Designing an antibody Fv against a Methylococcales anti-sigma factor antagonist

The binder covers one face of the anti-sigma factor antagonist from Methylococcales: a helix rich in acidic residues, the end of a second helix, the loops following both, and a strand near the N-terminus. All structures and outcomes here come from computational predictions of the interface, not from measurements.

Target sequence: MKIQIKTINGILFLVLEENRLDCRLAIDFKDKVSELVAEGSRLIILDLSAVDFIDSSGIGCLVTSLKLLGPQGRIVIWGLKAPVESMFKLTRMDRVFKLCSSEEQALQAVLN

Starting design: VH: EVQLQESGTELVKPGASVKISCKASGYTGTPSVAHWVKQRPEQGLEWIGYIIDYAGYTKYNEKFKVKATLTADQSSSTAYMQLNSLTSEDSAVYFCKRIFFPLPYKEYWGQGTTLTVSS VL: DIELTQSPSSLSASLGGKVTITCKASQDIQELVGWYQHKPGKGPRLLIHYSDVLGPGIPSRFRGSGSGRDYSFSISNLEGGDIATYYCLQSFSPKTFGGGTKLEIK

Co-folded model of the target and the binder:
């Protein structure tokens, strides 16, 4: 799984460099998030701008990842392409995750 | 300030099991992650595994997956490690490291539990 | 498992001096490395995390750097309280420590 990780002031910036987030990658993604939680991360900005496709397994791993972050944990997502954004809306996951149009907006949203 | 209190010195016989604890003072019910580390003078430090207490999620170093079982009681803010089928290779100092949420990032380390397995 | 090759295994230096310790990973660890101080009878103490970020309350005479597979850690203006064993730790699973560096101060 190709993912870039940067941590600044307790905020974890994840860039998924895969074109799909599906059952093939969902386990690897969840495992990566669990390791970062174990290191103390709880605020995530997730860049999905390279992702062309997401399925129910991909959505499920994001929900599991949010649960691993705990009660104060946050995942803010930006860069969704139209097909992926449609999947979030279809599954009502736009009500669960804050979706932003830029990294700057995502940073403001994750900090409240 | 948080202080971690581990089990004290443990003297046990080969083949027995032991359960060592890591309790946080002043925190009750606060979500946390607990890591466990083994220290032997000739071996340096070895990571055993972690538990995310509020999720019950555990991850083990494969080397310790059979030897150790990690549990936690979030309500008492206590993490536990059970070590099974003890041998002289298990004689070591065992440290716990904890990270508490939503507190600002800080690692809290216990003083270590000295385990001696003697015939 | 990711191996961390820590060098040197021991150091001797003078008060007020500077030392540098290196940690080479067997693969890219994306700056997910911490540096720890360990004194007998006490738990380890986090000095540096994420390769170059000071831990809480750690003075700036401790410094970390590096990326990819190659990481370094330095202590400037050495004090008697710096006598300890120092470790690097990488945060991929399974987490692994470097072999340690014993620092003595003359």
């Amino acid at each position: 799984m190709k993912i870039q990780i940067k941590t600044i002031n307790g905020i974890l910036f994840l860039v998924l460099e895969e074109n799909r987030l599906d059952c093939r990658l969902a386990i690897d993604f969840k495992d990566k998030v669990s390791e970062l939680v174990a290191e103390g991360s709880r605020l995530i900005i997730l860049d999905l701008s390279a992702v062309d496709f997401i399925d129910s397994s991909g959505i499920g791993c994001l929900v599991t990842s949010l649960k691993l972050l705990g009660p104060q944990g946050r995942i803010v997502i930006w860069g969704l392409k139209a097909p992926v954004e449609s999947m979030f809306k279809l599954t009502r996951m736009d009500r669960v995750f804050k979706l932003c149009s830029s990294e700057e907006q995502a940073l403001q949203a994750v900090l409240n | 300030e948080v202080q971690l209190q581990e089990s004290g010195t443990e003297l046990v016989k080969p083949g027995a099991s032991v359960k060592i604890s890591c309790k946080a003072s002043g925190y009750t019910g606060t979500p946390s992650v607990a890591h466990w580390v083994k220290q032997r003078p000739e071996q340096g430090l070895e990571w055993i595994g972690y538990i995310i207490d509020y999720a019950g999620y555990t991850k083990y170093n494969e080397k310790f997956k059979v030897k150790a079982t990690l549990t936690a009681d979030q309500s008492s803010s206590t993490a536990y490690m059970q070590l099974n089928s003890l041998t002289s290779e298990d004689s070591a100092v065992y440290f716990c490291k904890r990270i508490f949420f939503p507190l600002p990032y800080k690692e809290y380390w216990g003083q270590g539990t000295t385990l001696t397995v003697s015939s | 498992d990711i191996e961390l090759t820590q060098s040197p295994s021991s150091l001797s230096a003078s008060l007020g001096g500077k030392v540098t310790i290196t940690c080479k990973a067997s693969q890219d660890i994306q700056e997910l490395v911490g540096w720890y101080q360990h004194k007998p009878g006490k738990g380890p103490r986090l000095l540096i995390h994420y390769s170059d970020v000071l831990g809480p309350g750690i003075p700036s005479r401790f410094r970390g750097s590096g990326s990819g597979r190659d990481y370094s850690f330095s202590i400037s203006n050495l004090e008697g309280g710096d006598i300890a064993t120092y470790y690097c730790l990488q945060s991929f699973s399974p987490k692994t420590f470097g072999g340690g560096t014993k620092l003595e101060i003359k």

Binder residues carry H: for the heavy chain or L: for the light chain, numbered sequentially along each; target residues have no prefix. Each trial is compared with the parent sequence, the best design up to that point.

Trial 1 changes Y to L at position H:57 in CDR-H2, where the tyrosine hydrogen-bonds to S34 and lies against L68. Predicted binding is about the same, and the parent stays. Leucine only grazes K30 and S34, and H:Y50 also loses its hydrogen bonds to S34. The contacts do not explain why these losses cost so little.

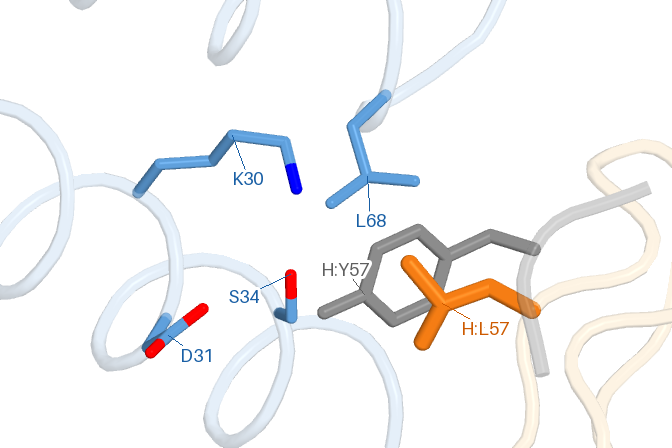
Y to L at H:57 near K30, S34 and L68, with the old side chain gray, the new one orange and target residues blue. Dashes in these pictures mark polar contacts in a single prediction; the text goes by what most predictions agree on, which may be fewer bonds.

Trial 2 changes K to Q at position L:95 in CDR-L3, where the lysine forms salt bridges with E35 and E39. The variant comes out ahead in the prediction and becomes the parent. Glutamine hydrogen-bonds to E39, while new salt bridges join H:K59 to D31 and H:K97 to E39. A neutral partner may satisfy the carboxylate while letting other lysines approach the acidic helix.

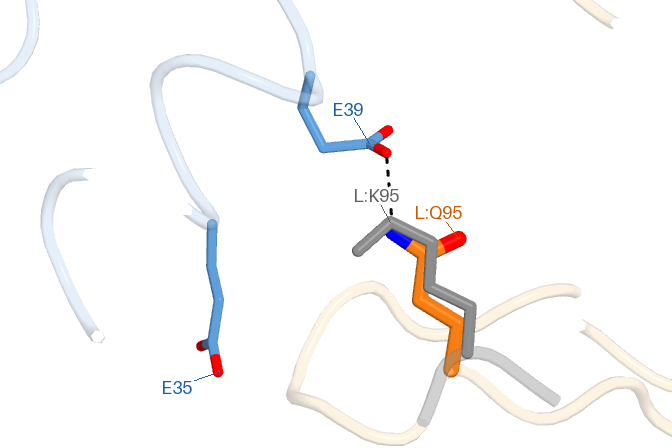
K to Q at L:95, with E35 and E39.

Trial 3 changes Y to D at position H:54 in CDR-H2. The tyrosine rests on L68, L69 and G70 and hydrogen-bonds to the L68 backbone. Predicted binding is much weaker, so the change is dropped. Aspartate forms a salt bridge with R42, but the one between H:K97 and E39 disappears. A small charged group probably cannot replace a ring covering this leucine-rich helix end.

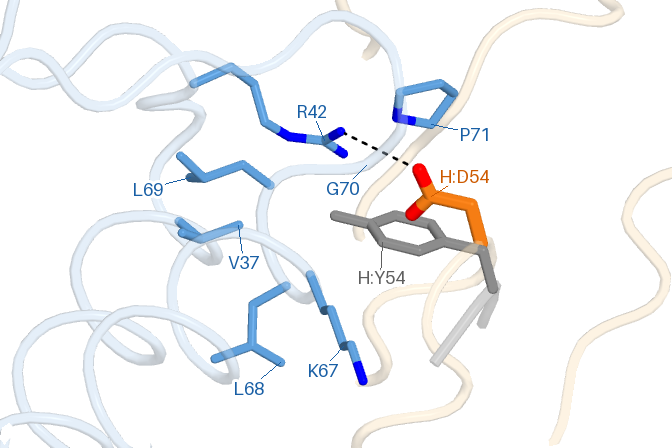
Y to D at H:54, with R42, L68, L69 and G70.

Trial 4 combines P to S at position H:102 in CDR-H3 with P to S at position L:94 in CDR-L3. The first proline brushes Q72, and the second has no lasting target contact. The pair outperforms the parent by a wide margin in silico, and both changes carry forward. H:S102 only skims R42 and Q72, but the backbone of L:S94 hydrogen-bonds to E35, which also gains a salt bridge with H:K59. E39 loses its bonds to H:K97 and L:S91. Replacing proline frees a backbone NH and loosens a loop, which may help here, though neither change is tested alone.

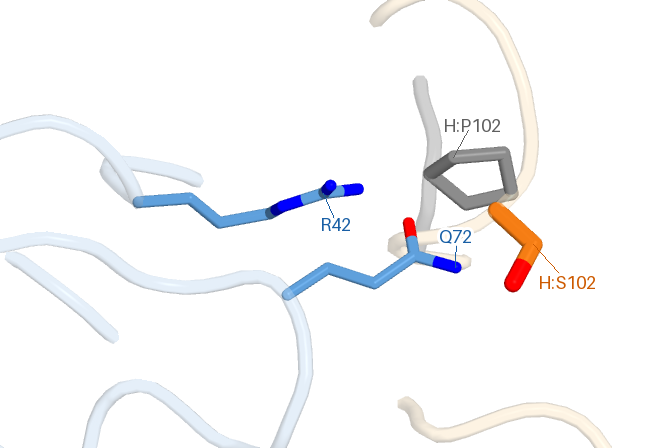
P to S at H:102, with R42 and Q72.

Trial 5 changes Y to W at position H:54, where the tyrosine covers L68 to G70 and hydrogen-bonds to the backbones of both leucines. The prediction is essentially level, and the parent stands. Tryptophan covers the same patch, reaches V37 and bonds to the K67 and L68 backbones. Either aromatic side chain seems able to do this job.

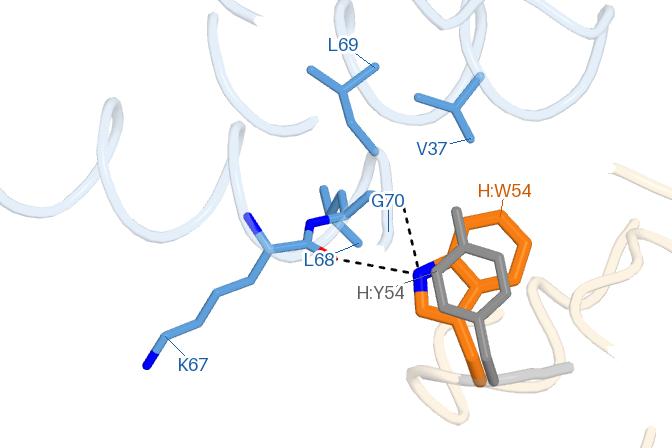
Y to W at H:54, with V37 and K67 to G70.

Trial 6 pairs Y to I at position H:50 in CDR-H2 with I to L at position H:99 in CDR-H3. The tyrosine lies along S34, E35 and A38, hydrogen-bonding to the S34 side chain and the helix backbone; the isoleucine touches E39 and G40. This design is predicted to bind far worse and is discarded. It cannot be placed reliably on the target, so its contacts are unknown. Losing the tyrosine's ring and hydroxyl is the likelier cause, but the two changes are not separated.

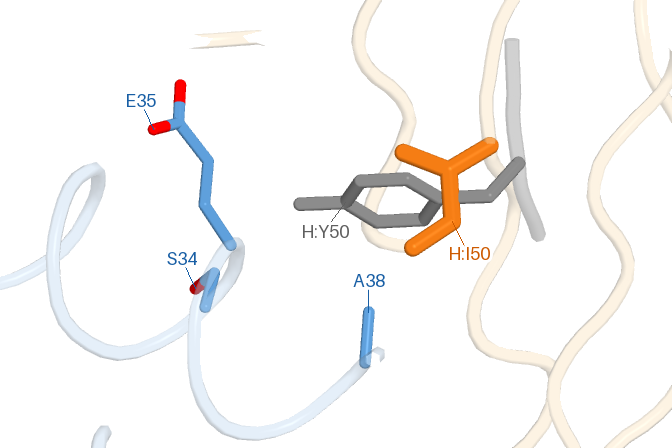
Y to I at H:50, with S34, E35 and A38.

Trial 7 combines Y to W at position H:54 with F to Q at position H:101 in CDR-H3. The tyrosine sits on L68 to G70, while the phenylalanine contacts V37, G40 and R42, bonding to R42 through its backbone. Predicted binding is stronger, and both changes enter the parent. H:W54 sits as in trial 5. H:Q101 keeps the R42 bond, extends along G70 to Q72 and hydrogen-bonds to the L69 backbone. Since tryptophan alone makes no difference, the gain probably comes from glutamine's amide meeting exposed backbone, perhaps aided by the tryptophan.

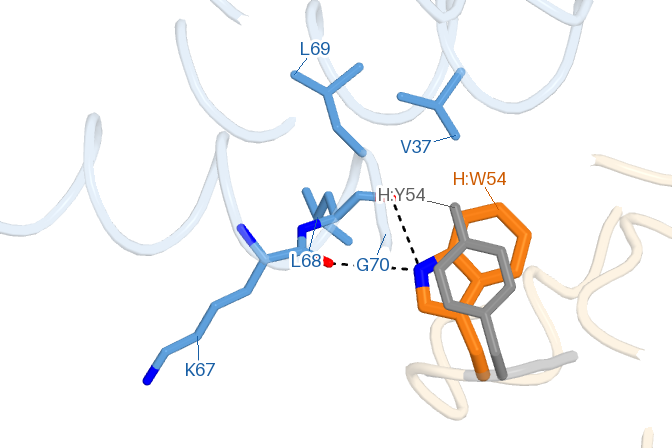
Y to W at H:54, with V37 and K67 to G70.

Trial 8 changes Q to H at position L:30 in CDR-L1. The glutamine touches Q4 and hydrogen-bonds to the backbones of I3 and I5. The variant underperforms in silico and is set aside. Histidine leans on I5 and makes neither bond. A long, flexible amide, able both to donate and to accept, apparently suits this strand edge better.

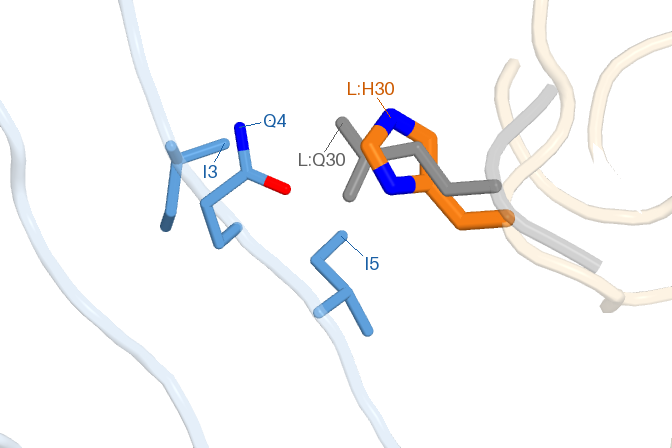
Q to H at L:30, with I3, Q4 and I5.

Trial 9 changes Q to D at position H:101 and Q to N at position L:30. The first glutamine bonds to R42 and the L69 backbone, the second to the I3 and I5 backbones. The pair comes out behind in the prediction, leaving the parent in place. H:D101 gains a salt bridge with R42 and touches Q72, L:N30 touches I5, and the glutamines' hydrogen bonds are gone. Both replacements may be too short to reach the target backbone, though their shares of the loss are unknown.

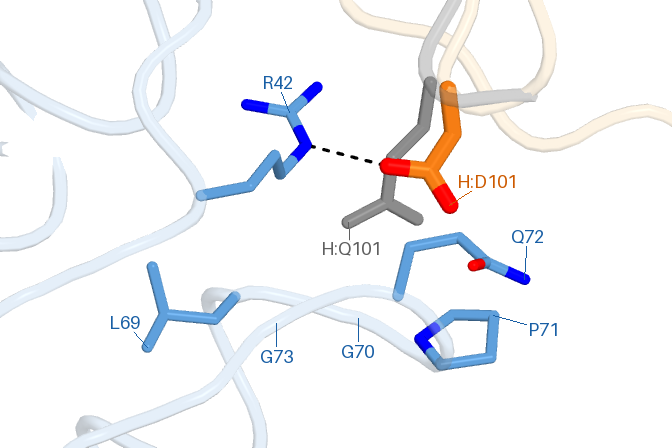
Q to D at H:101, with R42 and L69 to Q72.

Trial 10 changes Y to W at position H:105 in CDR-H3, where the tyrosine rests on G40. Predicted binding hardly moves, so the parent is kept. Tryptophan retains that contact and adds a hydrogen bond to the E39 backbone, which appears to bring little net benefit.

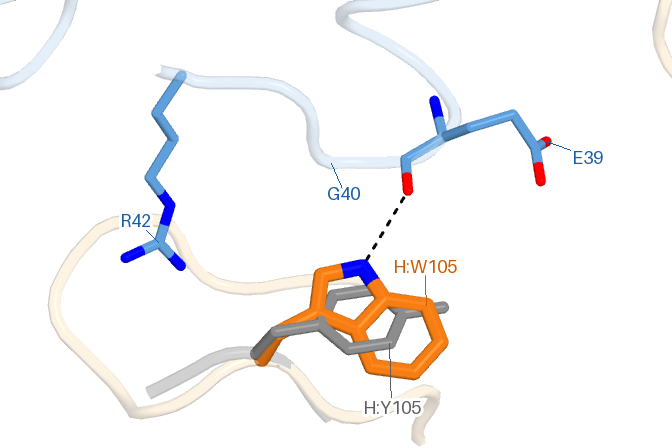
Y to W at H:105, with E39, G40 and R42.

Trial 11 combines Y to L at position H:105 with Y to A at position L:50 in CDR-L2. The first tyrosine touches G40; the second touches T7 and hydrogen-bonds to S41. The design ties with the parent in silico and is not adopted. Leucine still meets G40, while alanine loses steady contact with the target. Neither ring seems essential.

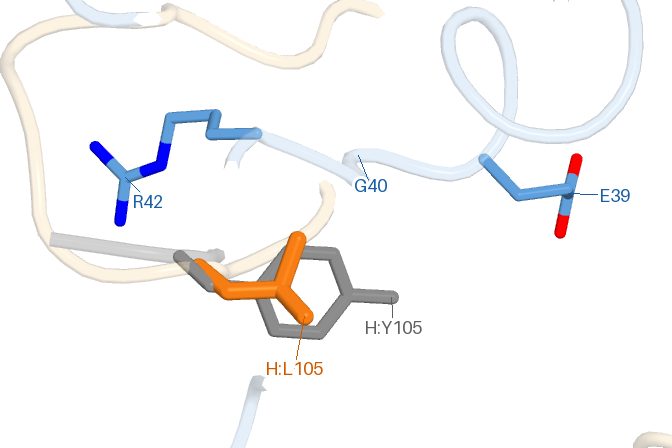
Y to L at H:105, with E39, G40 and R42.

Trial 12 pairs V to F at position H:33 in CDR-H1 with Y to L at position L:50. The valine sits against A38, and the tyrosine contacts T7 and S41. The variant falls far behind in the prediction, and both changes are dropped. Phenylalanine spreads over V37, A38 and G40, and leucine keeps only T7. Meanwhile H:H35 no longer packs against A38, H:I52 leaves S34, and H:W54 loses its K67 bond. Because L:50 tolerates alanine in trial 11, crowding by the phenylalanine is the more plausible cause, although it is not tested alone.

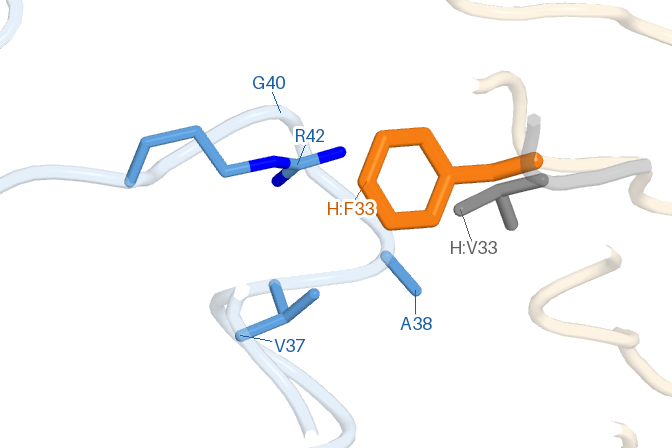
V to F at H:33, with V37, A38 and G40.

Trial 13 changes L to V at position L:32 in CDR-L1 and S to G at position L:91 in CDR-L3. The leucine contacts I5, and the serine contacts E39. The result is predicted to bind worse, so the parent remains. Valine meets E39 instead of I5, glycine scarcely reaches E39, and H:I99 loses that residue too. Shrinking both side chains probably loosens the packing, but either could be responsible.

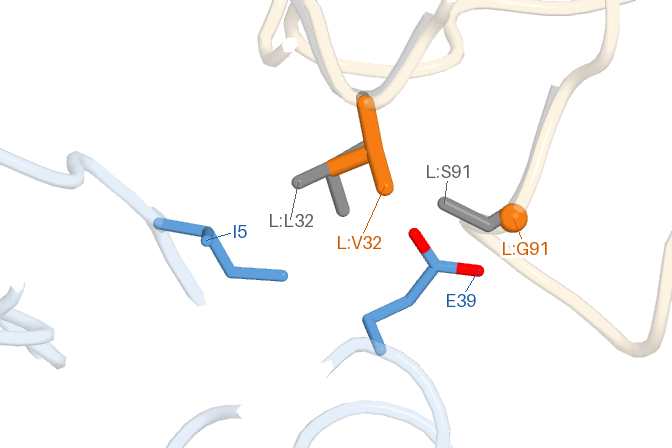
L to V at L:32 and S to G at L:91, with I5 and E39.

Trial 14 changes Y to F at position L:50, removing the hydroxyl from a ring that touches T7 and bonds to S41. The prediction shows no clear difference, and the parent is retained. Phenylalanine keeps T7 but loses the S41 bond, which seems dispensable, consistent with trial 11.

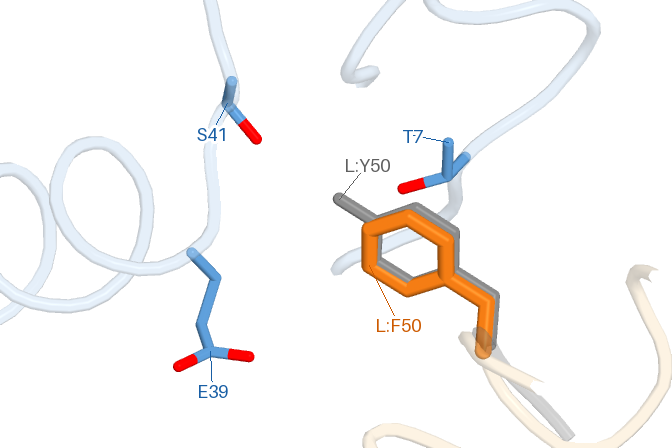
Y to F at L:50, with T7, E39 and S41.

Trial 15 changes E to Q at position H:107 in CDR-H3, where the glutamate lies close to the equally negative E39. Predicted binding is stronger, and this becomes the parent. Glutamine makes only glancing contact with E39, so the likely benefit is relief of charge repulsion. Nearby, H:W54 gains contact with R42 and H:P104 with G40, while H:Q101 packs less extensively.

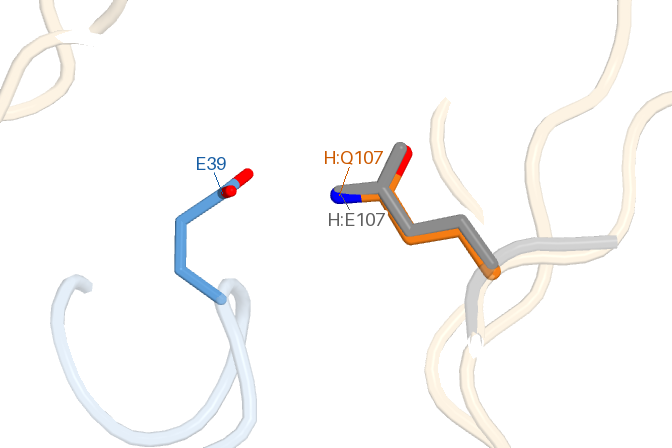
E to Q at H:107, with E39.

The design from trial 15 is the best overall, predicted to bind far better than the start, with a confidently modelled interface. It carries W at H:54, Q at H:101, S at H:102, Q at H:107, S at L:94 and Q at L:95.

Final design: VH: EVQLQESGTELVKPGASVKISCKASGYTGTPSVAHWVKQRPEQGLEWIGYIIDWAGYTKYNEKFKVKATLTADQSSSTAYMQLNSLTSEDSAVYFCKRIFQSLPYKQYWGQGTTLTVSS VL: DIELTQSPSSLSASLGGKVTITCKASQDIQELVGWYQHKPGKGPRLLIHYSDVLGPGIPSRFRGSGSGRDYSFSISNLEGGDIATYYCLQSFSSQTFGGGTKLEIK

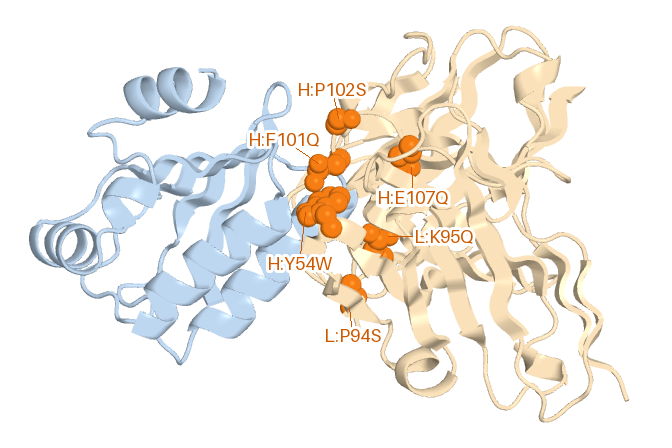
The final complex, with the target pale blue, the binder pale orange and side chains that differ from the start as orange spheres.

Against this target, the predictions favor a close fit along the helix from S34 to E39, with tyrosine at H:50 and a small side chain at H:33 facing A38. The acidic residues suit neutral donors, namely glutamine at L:95 and a free backbone NH at L:94, backed by lysines at H:59 and H:97. The patch from L68 to G70 calls for a large aromatic at H:54, and exposed target backbone suits glutamine at L:30 and H:101. H:57, H:105 and L:50 tolerate substitution. The predictions argue against a negative charge beside E39, against trading packing or backbone bonds for an aspartate bridge to R42, and against shrinking L:32 and L:91 together.